A protein surface that mixes greasy and charged side chains poses a double problem: a binder must cover the nonpolar groups without stranding the charges beside them. The site studied here, on an archaeal glycine cleavage system protein H, was of this kind, with aliphatic, aromatic and basic residues on its strands and acidic ones in nearby loops. All structures and outcomes below are model predictions, untested by experiment.

Target sequence: MDEDIMEFQIAHNRKYSKEHVWYQEKDDRLHIGISDFLAEDLGEILRVILRQAENEIDEEENMFSIWTSDEKLTFPCPFSGMIEEVNGEVEINPELVNESPYDLGWIMIITPHELDMENLLDADEYVEYLAEL

Starting nanobody (VHH): QVQLQESGGGLVQAGGSLRLSCAASGTDISSNPMGWYRQAPGKERELVAGIFTDGGTLYADSVKSRFTISRDNAKNTVYLQMNSLKPEDTAVYYCAAEDLDRPGEDYWGQGTQVTVSS

The predicted pose of the binder on its target:
Amino acid sequence: MDEDIMEFQIAHNRKYSKEHVWYQEKDDRLHIGISDFLAEDLGEILRVILRQAENEIDEEENMFSIWTSDEKLTFPCPFSGMIEEVNGEVEINPELVNESPYDLGWIMIITPHELDMENLLDADEYVEYLAEL
Amino acid sequence: QVQLQESGGGLVQAGGSLRLSCAASGTDISSNPMGWYRQAPGKERELVAGIFTDGGTLYADSVKSRFTISRDNAKNTVYLQMNSLKPEDTAVYYCAAEDLDRPGEDYWGQGTQVTVSS
């Protein structure tokens, strides 16, 4: 959401990968989406293709794909676990990812078999990473 | 075992038309997002067009209005109609099917060459 030049927002209650995926731990589960930086960089998101809930996912298997008019991006999972929920509203209205990447635009919820977030960046580290791009 | 076979490529003069076909076996194309991609020498592979399970389509800006993706579920075949071809369209064209159980996991054809002479 922006009028002229919109600066992207950073949520401070979650961690980020260098691939711009955010992970928010709640009750032994990870809520997952993409950062506002990536959503703004992609422009209009036309489709989000989700793996179905109640399926196991192994490390490096793709969690979801995002289609724009210019490209398709894939997002491998950095751990193994169980996909608990997927956001069906994002399949119907992919613009939610553009408009509300940290709230309504969440993509899925996974229970990791072993939680390890050491390779993820907190919000301040993610901001520093973005400045080096 | 999913297999995709492209055909219909060839040499054509600028302004001409070609129709590419992608025959699929081992899966129903109505159940998979399908895409056409192309790769010119020395460049990265790029998305050209997509067709989704609900019948919706998308196109890269460089081909919009000139190319049309479609499918024939009875023949299990996806098509790319390419009109008003330009030398810049010269590339190997690939068909791909996305595995809905593993989004982003694609099955690829071997490609068909399209060469547009000026």

Residues are numbered sequentially along each chain, not by an antibody scheme. Replacements were always made in the binder, and each design was compared with the parent sequence, the best obtained up to that point.

## Design 1: positions 59 and 106

The binder was changed by p.Tyr59Phe and p.Asp106Gly. Tyr59 in CDR2 had grazed target Ser69, while Asp106 in CDR3 had formed a salt bridge with target Lys72. What followed was a large impairment of predicted binding, with no reliable pose. Loss of the salt bridge was a plausible cause, although the replacements were not separated.

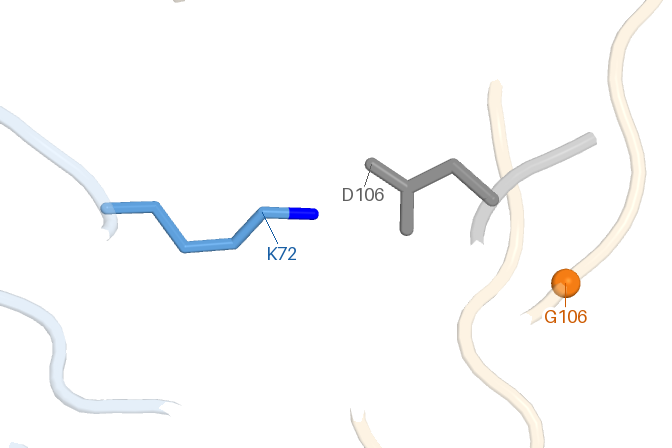
Replacement p.Asp106Gly near target Lys72, with the old side chain gray, the new one orange and target residues blue. Each close-up shows one of several predicted models, with close polar atoms joined by dashes; the text follows the consensus of the predictions, so the two can differ.

## Design 2: position 56

The replacement p.Gly56Lys altered a CDR2 residue that had lain just within reach of target Arg47. Against the parent sequence, predicted binding was worse. The lysine placed a positive charge near that arginine, suggesting repulsion.

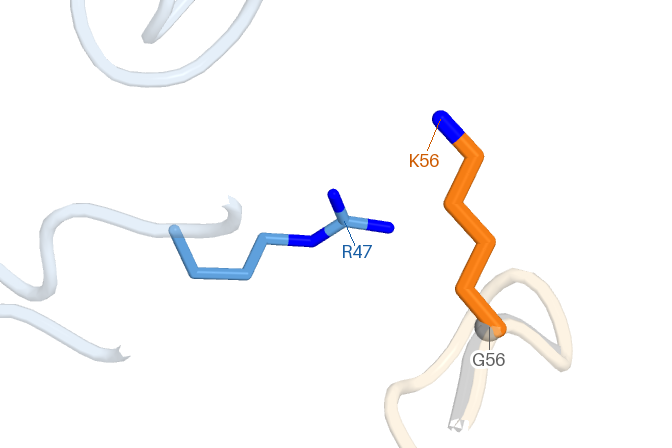
Replacement p.Gly56Lys near target Arg47, with the old binder laid onto the new pose.

## Design 3: positions 54 and 101

Here p.Asp54Ser accompanied p.Asp101Asn. Asp54 in CDR2 had formed a salt bridge with target Arg47, and Asp101 in CDR3 a backbone hydrogen bond with target Arg51. Under these replacements, computed affinity moved downward. Ser54 kept no stable contact, Asn101 only brushed target Arg51 and Gln52, and binder Leu47 left target Glu71. Removing negative charge near either arginine could have been responsible.

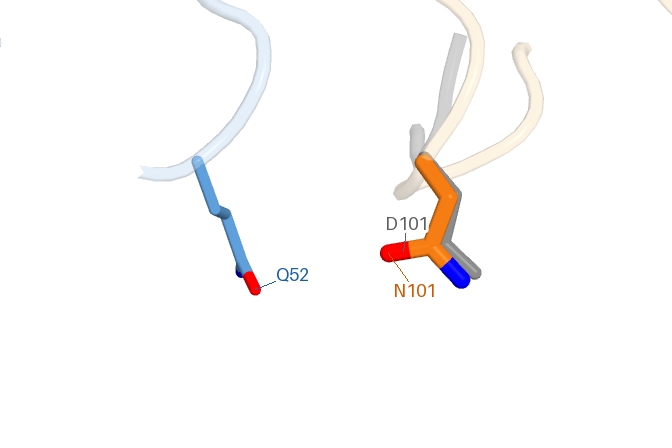
Replacement p.Asp101Asn near target Gln52.

## Design 4: position 52

In CDR2, p.Phe52Leu exchanged a ring that had rested against target Arg47, Ile49 and Trp67. Our calculations indicated that this was neutral toward complex formation. Leucine covered target Leu46, Arg47 and Trp67. Binder Pro33 gained target Trp67 as binder Leu47 lost it, binder Leu58 traded target Leu46 for Ser69, and binder Tyr37 formed a hydrogen bond with target Lys72. Aromaticity therefore seemed dispensable, given some repacking.

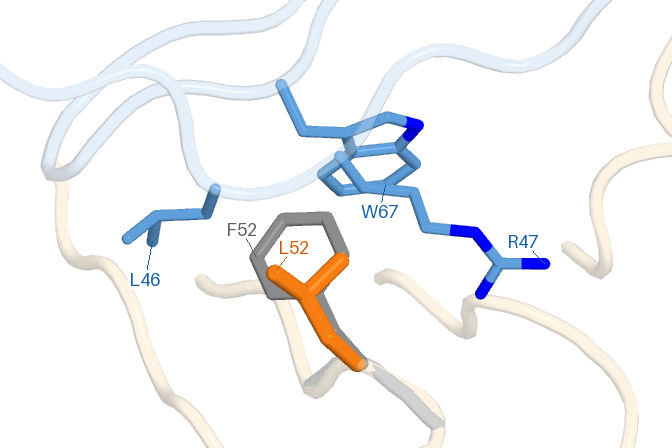
Replacement p.Phe52Leu among target Leu46, Arg47 and Trp67, with the old binder laid onto the new pose.

## Design 5: position 101

The binder was next changed by p.Asp101Glu, lengthening the residue that had made a backbone hydrogen bond with target Arg51. No net effect on predicted binding followed. Glutamate retained the charge but scarcely reached Arg51, implying that the bond contributed little.

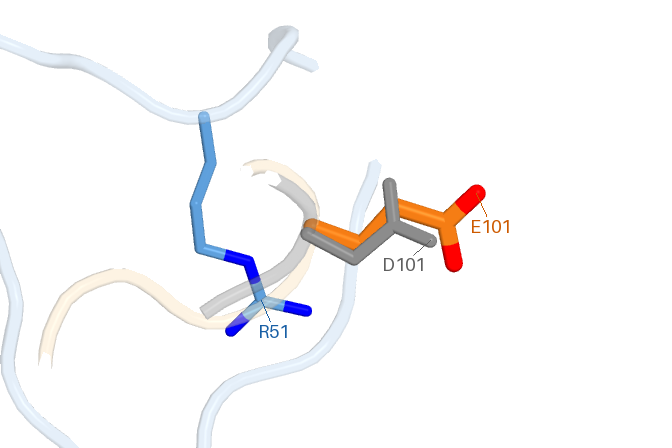
Replacement p.Asp101Glu near target Arg51.

## Design 6: positions 33 and 52

This design combined p.Pro33His in CDR1 with p.Phe52Tyr. Both original residues had lain against target Ile49, and Phe52 also against target Arg47 and Trp67. Relative to the parent sequence, modelled binding was far worse, and no dependable complex emerged. Each replacement added bulk and polarity at a largely nonpolar patch, so either might have been at fault.

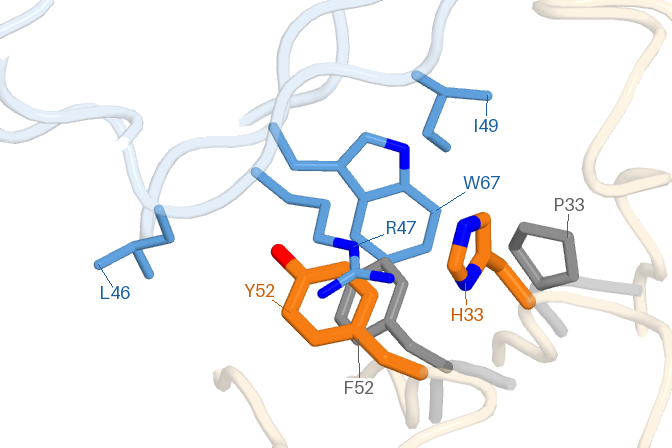
Replacements p.Phe52Tyr and p.Pro33His with target Leu46, Arg47, Ile49 and Trp67.

## Design 7: position 29

The replacement p.Ile29Val shortened a CDR1 side chain that had no persistent target contact. Predicted affinity did not move. Valine likewise stayed clear of the target, consistent with a position outside the interface.

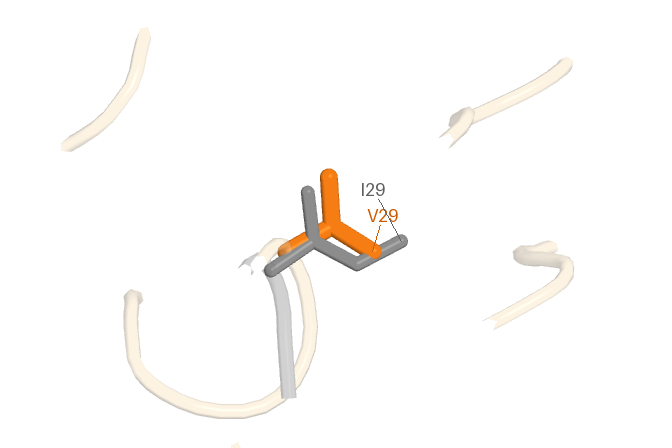
Replacement p.Ile29Val, with no target residue close enough to be drawn.

## Design 8: position 102

In CDR3, p.Arg102Tyr removed an arginine that had paired with target Glu61 while lying near the like-charged target Arg51. The calculations indicated that complex formation was neither favored nor disfavored. Tyrosine packed against both residues, and relief of repulsion may have offset the lost salt bridge.

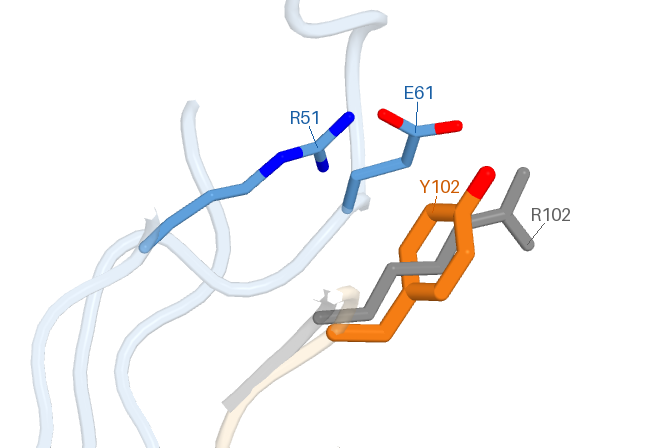
Replacement p.Arg102Tyr with target Arg51 and Glu61.

## Design 9: position 33

The binder was changed by p.Pro33Ala, at the CDR1 residue that had leaned on target Ile49. What followed was enhanced predicted binding, and this design became the parent sequence. Alanine contacted target Trp67 instead. Its small side chain, or its freer backbone, perhaps let the loop settle against the indole ring.

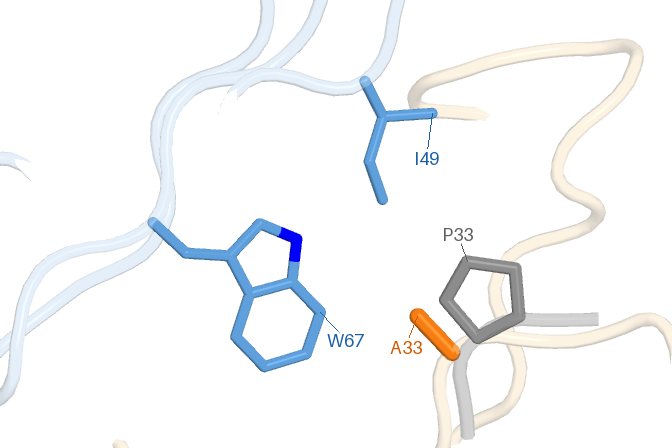
Replacement p.Pro33Ala with target Ile49 and Trp67.

## Design 10: position 58

The replacement p.Leu58Ile moved the branch point of a CDR2 side chain that had covered target Leu46 and Trp67. Computed binding was equivalent to that of the parent sequence. Isoleucine kept both contacts, although binder Ala33 lost target Trp67. The similar hydrophobic shapes were apparently interchangeable.

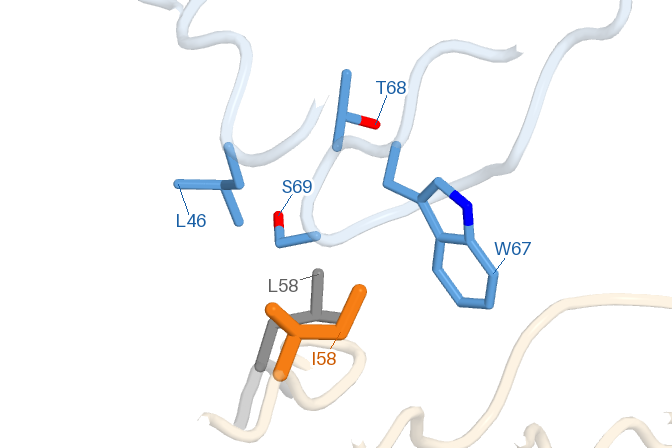
Replacement p.Leu58Ile with target Leu46, Trp67, Thr68 and Ser69.

## Design 11: positions 59 and 102

Here p.Tyr59Leu was paired with p.Arg102Tyr. Tyr59 had skimmed target Ser69, and in the current parent sequence Arg102 held no lasting contact. Under this pair, predicted affinity moved upward, and both replacements were carried forward. Leu59 remained marginal to Ser69, whereas Tyr102 lay against target Arg51. That packing may have helped, but p.Arg102Tyr alone had been neutral in an earlier background, so neither replacement could be given the credit.

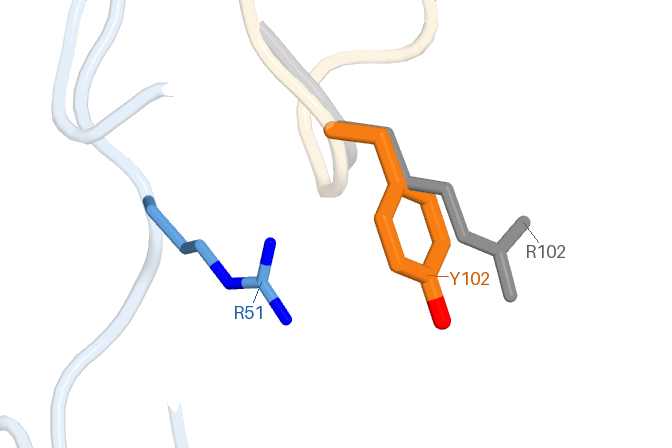
Replacement p.Arg102Tyr beside target Arg51.

## Design 12: positions 35 and 104

The replacements p.Gly35Leu in CDR1 and p.Gly104Leu in CDR3 were introduced together. Gly35 had lightly touched target Trp67, and Gly104 target Asn62, Ser65 and Thr74. Our calculations indicated that the pair strongly disfavored complex formation, leaving no credible pose. Glycine permits close approach and unusual backbone angles, and leucine may have denied these at either position.

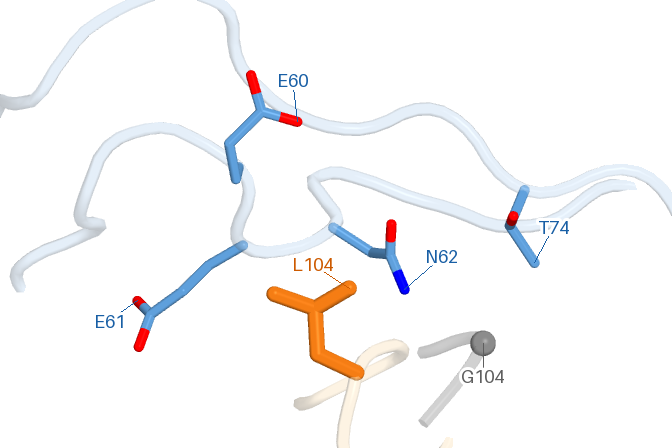
Replacement p.Gly104Leu near target Glu60, Glu61, Asn62 and Thr74, with the variant laid onto the earlier design's pose.

## Design 13: positions 98 and 102

CDR3 was changed by p.Glu98Leu and p.Tyr102Leu. Glu98 had made hydrogen bonds with target Ser65 and Trp67 and a salt bridge with target Lys72, while Tyr102 had rested on target Arg51. A severe impairment of modelled binding followed, and the binder could not be placed with confidence. Losing the polar network of Glu98 was the likelier cause, although it was not isolated.

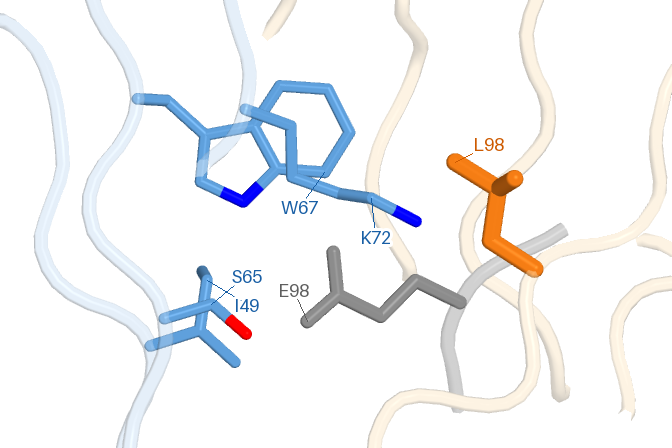
Replacement p.Glu98Leu with target Ile49, Ser65, Trp67 and Lys72.

## Design 14: position 100

The replacement p.Leu100Asn put an amide where a CDR3 leucine had met target Ile49. Predicted binding was about equal to that of the parent sequence. Asparagine made only glancing contact with target Ile49 and Leu50, suggesting that the original packing was peripheral.

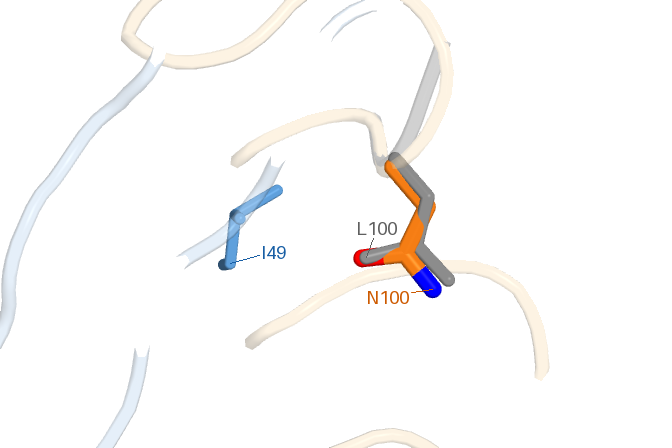
Replacement p.Leu100Asn near target Ile49.

## Design 15: position 58

In CDR2, p.Leu58Pro exchanged the leucine that had lain across target Leu46 and Trp67. Under this replacement, computed affinity rose, giving a new parent sequence. Proline contacted target Leu46 and Ser69. Binder Phe52 also reached target Leu46, and binder Asp61 gained a backbone hydrogen bond with target Asp70, although binder Tyr102 left target Arg51. Since isoleucine had been neutral here, the gain may have come from proline's compact ring or backbone restraint.

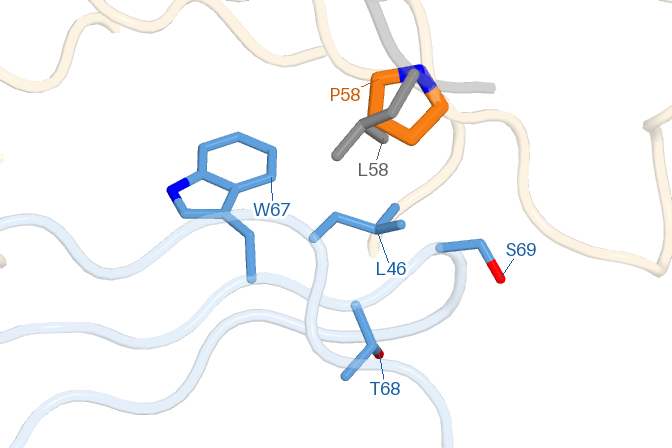
Replacement p.Leu58Pro with target Leu46, Trp67, Thr68 and Ser69.

## Design 16: position 52

The replacement p.Phe52Tyr added a hydroxyl to the ring that had packed against target Leu46, Arg47 and Trp67. Our calculations indicated that it greatly disfavored complex formation, and no trustworthy pose was found. Because leucine had been tolerated earlier, the hydroxyl probably lacked room or a hydrogen-bonding partner. It might also have accounted for design 6, leaving the effect of His33 unknown.

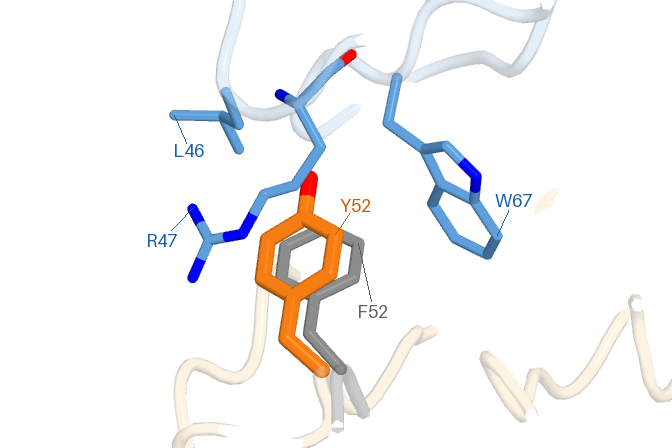
Replacement p.Phe52Tyr among target Leu46, Arg47 and Trp67, with the variant laid onto the earlier design's pose.

## Requirements of the site

The best sequence was design 15, carrying p.Pro33Ala, p.Leu58Pro, p.Tyr59Leu and p.Arg102Tyr. Its predicted binding was far better than that of the starting nanobody, and its interface was modelled with confidence.

Final sequence: QVQLQESGGGLVQAGGSLRLSCAASGTDISSNAMGWYRQAPGKERELVAGIFTDGGTPLADSVKSRFTISRDNAKNTVYLQMNSLKPEDTAVYYCAAEDLDYPGEDYWGQGTQVTVSS

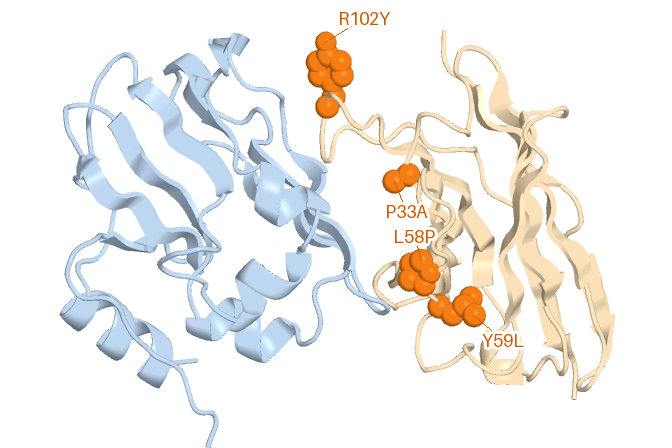
The whole final complex, with the target pale blue, the binder pale orange and side chains that differ from the start shown as orange spheres.

The predictions favored close nonpolar cover of target Leu46, Ile49 and Trp67. In the binder, this meant alanine at 33, proline at 58 and phenylalanine or leucine at 52. Binder Leu47 and Pro103, which were never varied, extended the cover, the former over target Trp67 and the latter over target Ile49, Leu50, Arg51 and Phe64. Leu59 and Tyr102 were favored as a pair, although the final contacts did not explain why.

Around this core, the models favored keeping acidic binder residues opposite the target's bases: Asp54 at Arg47, and Glu98 and Asp106 at Lys72, with Glu98 also bonding to target Ser65 and Trp67. Each was tested only alongside another replacement. Binder positions 29, 100 and 101 tolerated valine, asparagine and glutamate, respectively. The predictions argued against tyrosine at 52, a positive charge at 56, and leucines at 35 and 104 together.